Student: The target is a bacterial thermonuclease family protein, with this sequence: MDEFLYHYEARLVSVYDGDTIRVDLSLGFNIWQLNKPIRLYGIDTPELRGVEREQGLVVRDIVEQRLRQADRLIIETHKDSTGKYGRLLGTVHYRVAEQWHNLNQELLDEGLAAAYLE

The starting minibinder is: SPSIMAELSKKEQKQIDKLFKDIIKKTEKTGKASKKEFKDFLKELKKLAKSFKSDSSRLIELIDEFEELADDLETGEQYYLALQKLADDLERN

The two are predicted to dock like this:
Amino acid sequence: MDEFLYHYEARLVSVYDGDTIRVDLSLGFNIWQLNKPIRLYGIDTPELRGVEREQGLVVRDIVEQRLRQADRLIIETHKDSTGKYGRLLGTVHYRVAEQWHNLNQELLDEGLAAAYLE
Amino acid sequence: SPSIMAELSKKEQKQIDKLFKDIIKKTEKTGKASKKEFKDFLKELKKLAKSFKSDSSRLIELIDEFEELADDLETGEQYYLALQKLADDLERN
Repeated sequence: MDEFLYHYEARLVSVYDGDTIRVDLSLGFNIWQLNKPIRLYGIDTPELRGVEREQGLVVRDIVEQRLRQADRLIIETHKDSTGKYGRLLGTVHYRVAEQWHNLNQELLDEGLAAAYLE
Repeated sequence: SPSIMAELSKKEQKQIDKLFKDIIKKTEKTGKASKKEFKDFLKELKKLAKSFKSDSSRLIELIDEFEELADDLETGEQYYLALQKLADDLERN
């Protein structure tokens, strides 16, 4: 039952960096929460500042390219995802060519993100 | 190792939380903050950090990093999300 909860259809608004994006979230009944910041649960990508900036931009561009190619996005929010100040922690699922992909897991598997214990 | 926030007193943490609450409340409707709003917030946060009895050197270093970042950001959405990243980094670092 829990696997059917906390999954929301989404539309990409923008990609800030490899682990932070902004989406519109569908609540059903044609009701949308707009401009929601989503932090990718369980991972840590290079920052856009300091010595990590060059790699951070690379990962950001990869995330933007993959999510921009998707015809569907679903945000799986963690049950402890209500962060301070309105941020949501989530797993980003995207569909390309009728196949679903787990972005968080892809970034880990490809060495583009490090694991982070939430 | 404790986060930046965890090294501060409970009173000091509440002062920081109030600053974040105020700026997020002003900016959440649009999902945007201006460059000026972002830089002004960083100046207020740094001033508050310098008033702390706790060692705030890690906090000030992080604020300095975001001050440099501000010149590399271009849109109101980016400034808004940078506020979110700063709050996250305080809890995580």

Tutor: All structures and binding outcomes here are computed, with effects judged from how the modelled interfaces score rather than from measurement.

Student: What does F66->D do in the binder's third helix?

Tutor: Predicted affinity increases, and this variant becomes the incumbent. F66 lies against target R49, whereas aspartate forms a salt bridge with it, so this arginine probably prefers an opposite charge here to a ring. Nearby, binder E65 gives up its own bridge to R49 and settles against target G50. Binder E77 loses its bridge to target R22, while binder L81 gains contact with target T20.

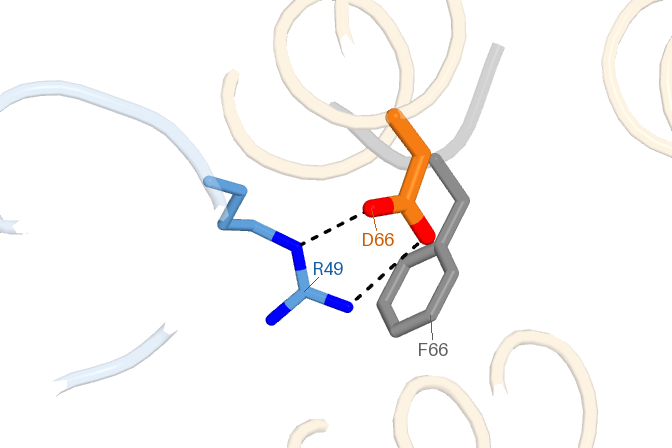
Binder F66->D beside target R49, with the old side chain gray, the new one orange and target residues blue. Only one of the repeated predictions is pictured each time, with dashes for its possible hydrogen bonds; the text follows the consensus of the predictions, so the two can differ.

Student: And K85->D with D89->S, both in the fourth helix?

Tutor: Predicted affinity decreases sharply, and no reliable binding arrangement emerges. Binder K85 rests on target Y16 and forms salt bridges with target D17, D19 and E47. Aspartate would put a negative charge in that acidic cluster. Serine also removes binder D89's bridge to target R49, so this variant cannot apportion the loss.

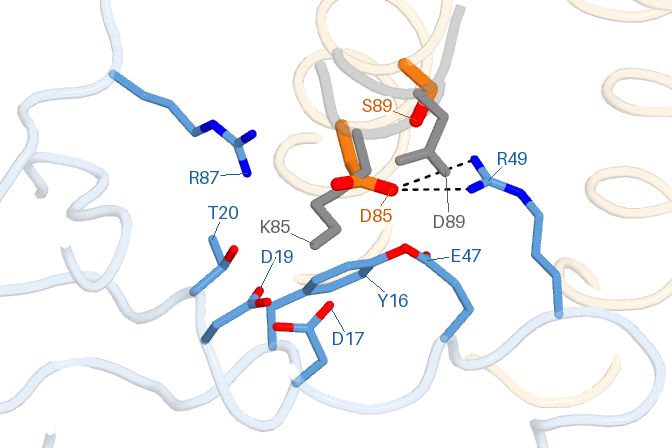
Binder K85->D and D89->S, with target Y16, D17, D19, E47 and R49 among the residues drawn.

Student: How about E65->F in the third helix?

Tutor: It is far inferior by the score, with the binder's placement uncertain. E65 sits against R49 and G50 in a target loop. A rigid, uncharged ring may fit poorly beside that arginine.

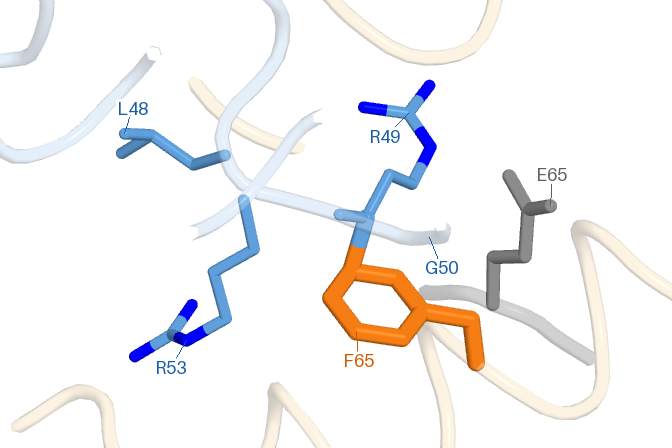
Binder E65->F near target L48, R49, G50 and R53.

Student: What happens with L73->M and R92->A, both in loops?

Tutor: Modelled affinity decreases greatly, leaving no dependable complex. Binder L73 only grazes target Y16. Binder R92, near the chain's end, leans on target Y116, though it also lies close to the similarly charged target R39. Alanine would ease that repulsion but give up the reach to Y116. Either mutation could be responsible.

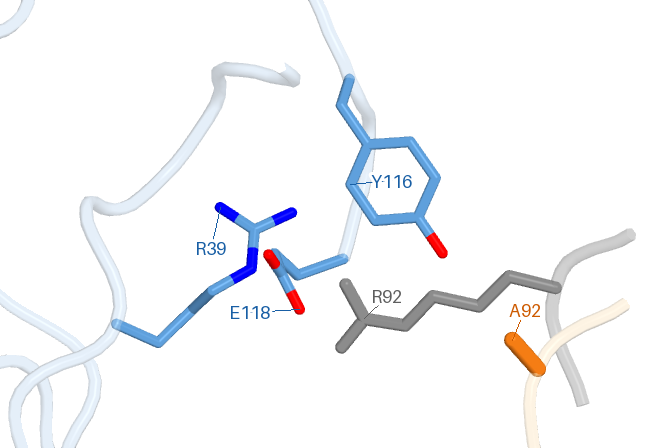
Binder R92->A near target R39, Y116 and E118.

Student: What about I24->F in the first helix?

Tutor: This variant is inferior by the score. Both side chains contact target Y85. Elsewhere, binder L62 gains contact with target R49, but binder G31 loses its backbone hydrogen bond to target R22, and binder L81 leaves target P37. The larger ring may shift how the binder sits.

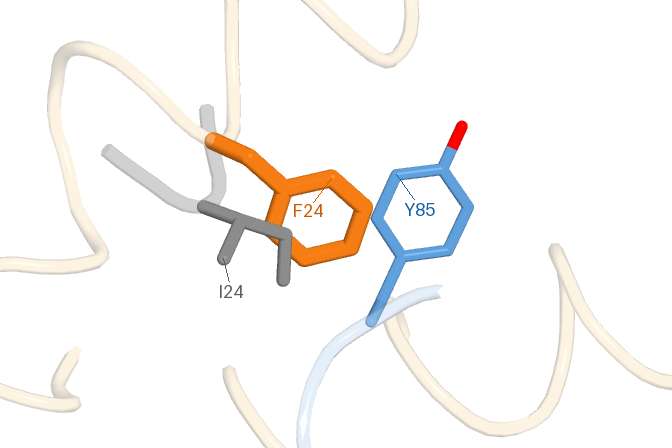
Binder I24->F beside target Y85.

Student: What does K85->L do by itself?

Tutor: It brings a large decrease in predicted affinity, and the model cannot place the binder with confidence. Leucine might still lie against target Y16, but it cannot pair with target D17, D19 or E47. Hydrophobic contact alone seems insufficient here.

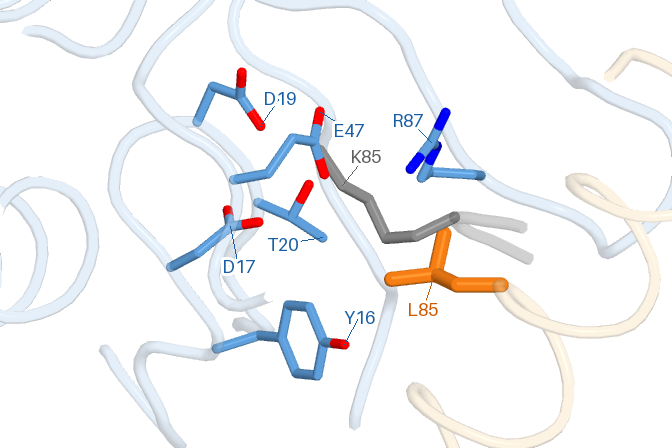
Binder K85->L amid target Y16, D17, D19, T20, E47 and R87.

Student: Suppose the binder takes D17->V, E65->W, Q78->L and R92->Y together.

Tutor: The result is far inferior by the score and has no trustworthy pose. In the incumbent, binder D17 bridges to target K84, E65 meets target R49 and G50, Q78 meets target Y16, and R92 meets target Y116. All of these polar side chains become more hydrophobic at once, so none can be singled out.

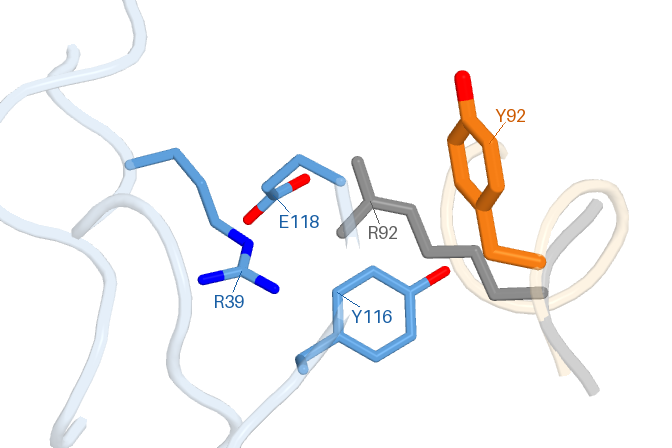
Binder R92->Y near target R39, Y116 and E118, with the variant laid onto the earlier design's pose.

Student: And K85->R with R92->D?

Tutor: Computed affinity decreases steeply, without a convincing complex. Arginine preserves the charge at binder position 85, but its broad tip may not fit among target D17, D19 and E47. Aspartate at 92 could attract target R39, yet may be too short to rest on target Y116. The pairing prevents a verdict on arginine alone.

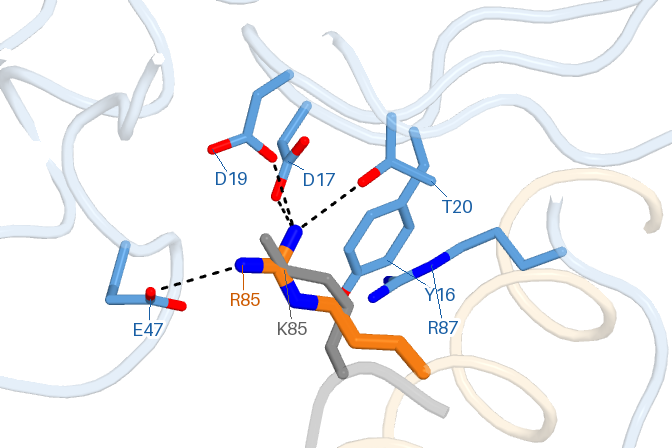
Binder K85->R amid target Y16, D17, D19, T20, E47 and R87.

Student: How does D89->N fare?

Tutor: Far below the incumbent by the score, and its pose is unresolved. Binder D89 forms a salt bridge with target R49 while sitting close to the acidic target E47. Asparagine would remove both the attraction and the repulsion. The contacts do not explain why so modest a substitution costs so much.

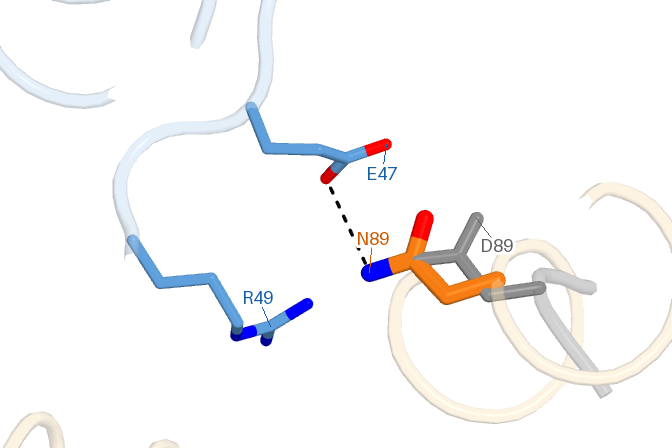
Binder D89->N near target E47 and R49.

Student: What about K85->H?

Tutor: Predicted affinity decreases greatly, and again no pose is well supported. Histidine is shorter than lysine and mostly neutral, so it probably cannot supply the charge that target D17, D19 and E47 gather around. Every variant so far that replaces binder K85 fares badly.

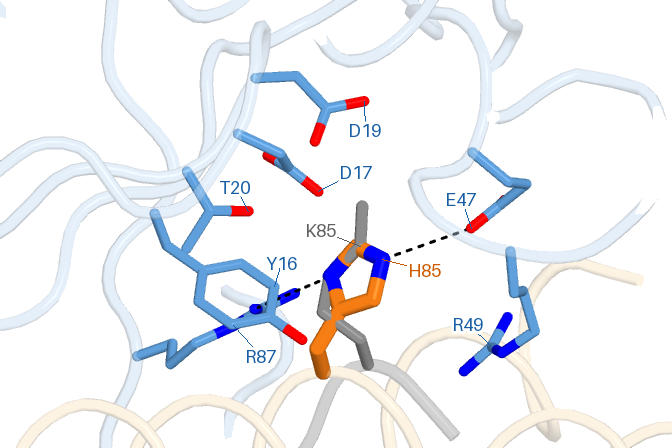
Binder K85->H with neighbors including target Y16, D17, D19 and E47.

Student: And A87->E in the fourth helix?

Tutor: That variant is much inferior by the score, with no credible docking. Binder A87 nestles against target Y85. Although target K84 is nearby as a possible charge partner, a spot that suits a methyl group may have no room for glutamate.

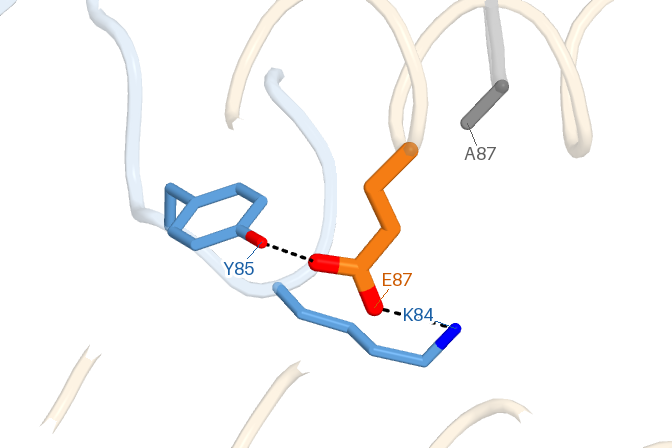
Binder A87->E beside target K84 and Y85.

Student: What does R92->G do alone?

Tutor: Modelled affinity decreases sharply, and the binding mode becomes uncertain. Glycine leaves no side chain to meet target Y116 and makes the binder's tail more flexible. Relief from the repulsion with target R39 apparently does not compensate.

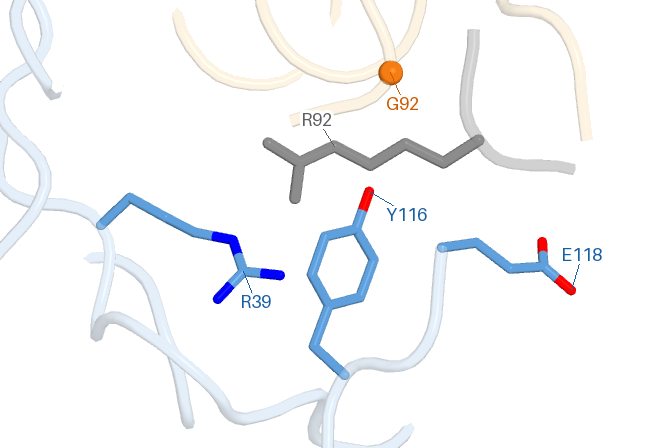
Binder R92->G near target R39, Y116 and E118.

Student: How about Q84->L with R92->K?

Tutor: Predicted affinity increases, and both mutations enter the incumbent. Binder Q84, in the fourth helix, only brushes target P37, Y85 and R87, and leucine just skims the latter two. Lysine at 92 stays on target Y116 and near target R39, but adds salt bridges to target D44 and E47. Those bridges are a plausible source of the gain, though neither mutation is tested alone.

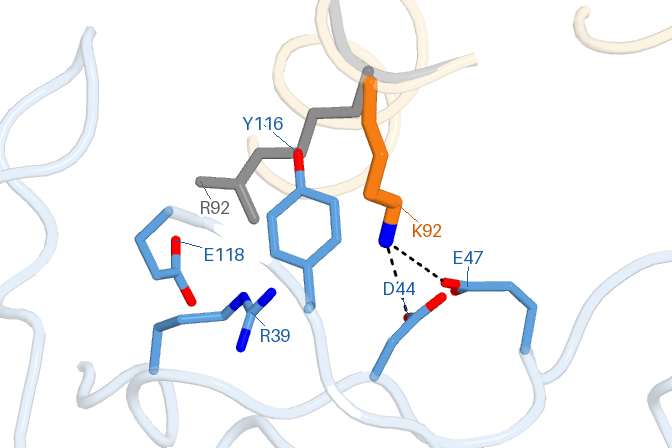
Binder R92->K among target R39, D44, E47, Y116 and E118.

Student: What does D89->S do on this incumbent?

Tutor: It gives a large increase in predicted affinity and is carried forward. Serine replaces the salt bridge to target R49 with a hydrogen bond and removes the negative charge beside target E47, which binder K92 now engages. Neutrality cannot be the whole explanation, since asparagine fares badly in the earlier background. Serine's smaller size, or the presence of L84 and K92, may matter. The result also casts suspicion on K85->D in the earlier pair.

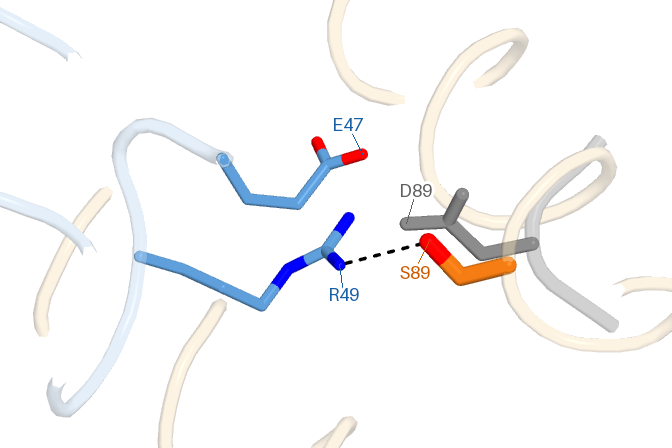
Binder D89->S near target E47 and R49.

Student: What comes of D66->Y, E77->A, A82->G and E91->D?

Tutor: Computed affinity decreases greatly, and the complex is no longer well defined. Tyrosine cannot keep binder D66's salt bridge to target R49, and alanine trims the side chain lying on target R22. Binder A82 has only slight contact with target Y16, but glycine may loosen the fourth helix. Shortening binder E91 could strain its bridge to target K84. Any of these might contribute.

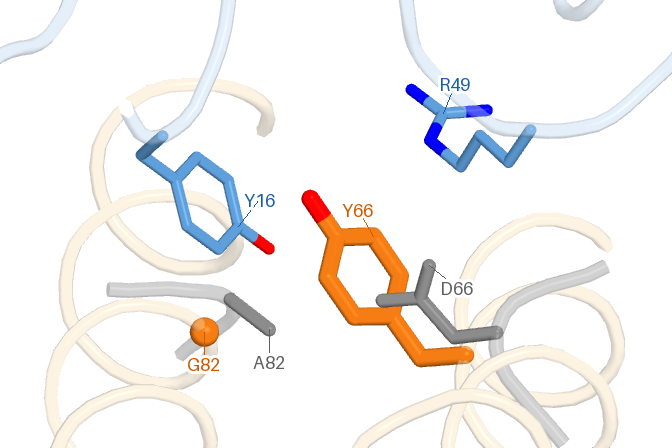
Binder D66->Y and A82->G, with target Y16 and R49.

Student: And I24->F, E67->F, D72->K and E77->D?

Tutor: This variant is superior by the score, so the incumbent takes all of them. Binder D77, in the fourth helix, keeps the contact with target R22 and adds a backbone hydrogen bond with it, plus a hydrogen bond to target N35. Binder F24 lies on target Y85 as isoleucine does, and position 67 has no lasting target contact before or after. Binder K72 still touches target R53, but trades a salt bridge for a like-charge approach. D77's bonds may outweigh that cost, but no mutation can claim the credit, and I24->F alone is inferior in an earlier background.

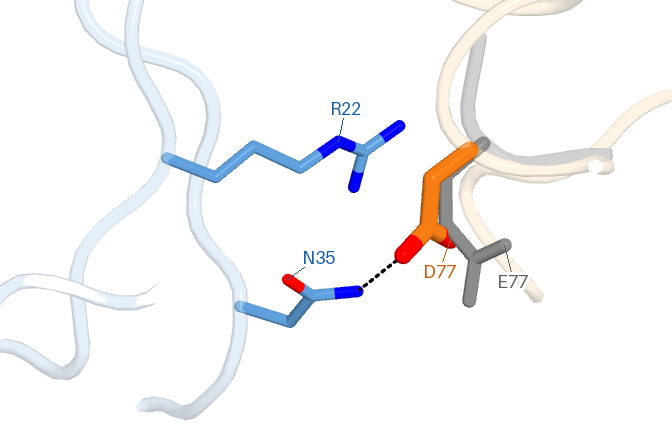
Binder E77->D beside target R22 and N35.

Student: What about L86->Y with K92->Y?

Tutor: Predicted affinity decreases by a wide margin, so the incumbent stays. In the fourth helix, binder position 86 hardly reaches target R49 with either side chain. Tyrosine at 92 still meets target Y116 but loses the bridges to target D44 and E47. Binder D77 also rearranges, exchanging its hydrogen bonds with target R22 and N35 for one to target S14 and a salt bridge to R22, while binder L84 gains contact with target P37. Losing lysine's bridges is a likely cause, though the pair does not isolate it.

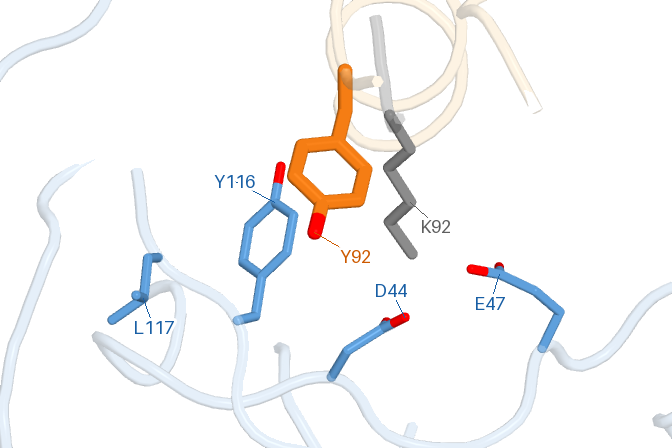
Binder K92->Y near target D44, E47, Y116 and L117.

Student: Which design is best overall?

Tutor: The one carrying I24->F, F66->D, E67->F, D72->K, E77->D, Q84->L, D89->S and R92->K. It is far superior to the start by the score, and its interface is predicted with confidence. Its sequence is: SPSIMAELSKKEQKQIDKLFKDIFKKTEKTGKASKKEFKDFLKELKKLAKSFKSDSSRLIELIDEDFELADKLETGDQYYLALLKLADSLEKN

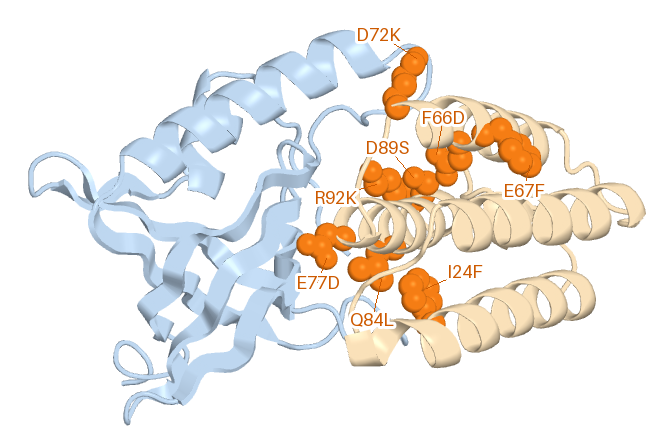
The whole final complex, with the target pale blue, the binder pale orange and side chains that differ from the start as orange spheres.

Student: So what does this target want from a binder?

Tutor: The predictions favor lysines facing its acidic residues: binder K85 at target D17, D19 and E47, and binder K92 at target D44 and E47, resting on Y116. Around target R49, they favor aspartate at binder 66, serine at 89 and the original glutamate at 65.

The best model also holds target Y85 with binder F20, F24 and the small A87, and sets the hydrophobic binder L81 against target Y16, T20, R22 and P37. Binder D77 hydrogen-bonds with target R22 and N35, while binder D17 and D88 pair with target K84 and R87, respectively. Apart from A87, these residues' importance rests mainly on modelled contacts.

The predictions disfavor replacing binder K85, stripping the side chain from 92, putting an aromatic ring at 65, placing glutamate at 87, and treating asparagine as a stand-in for serine at 89.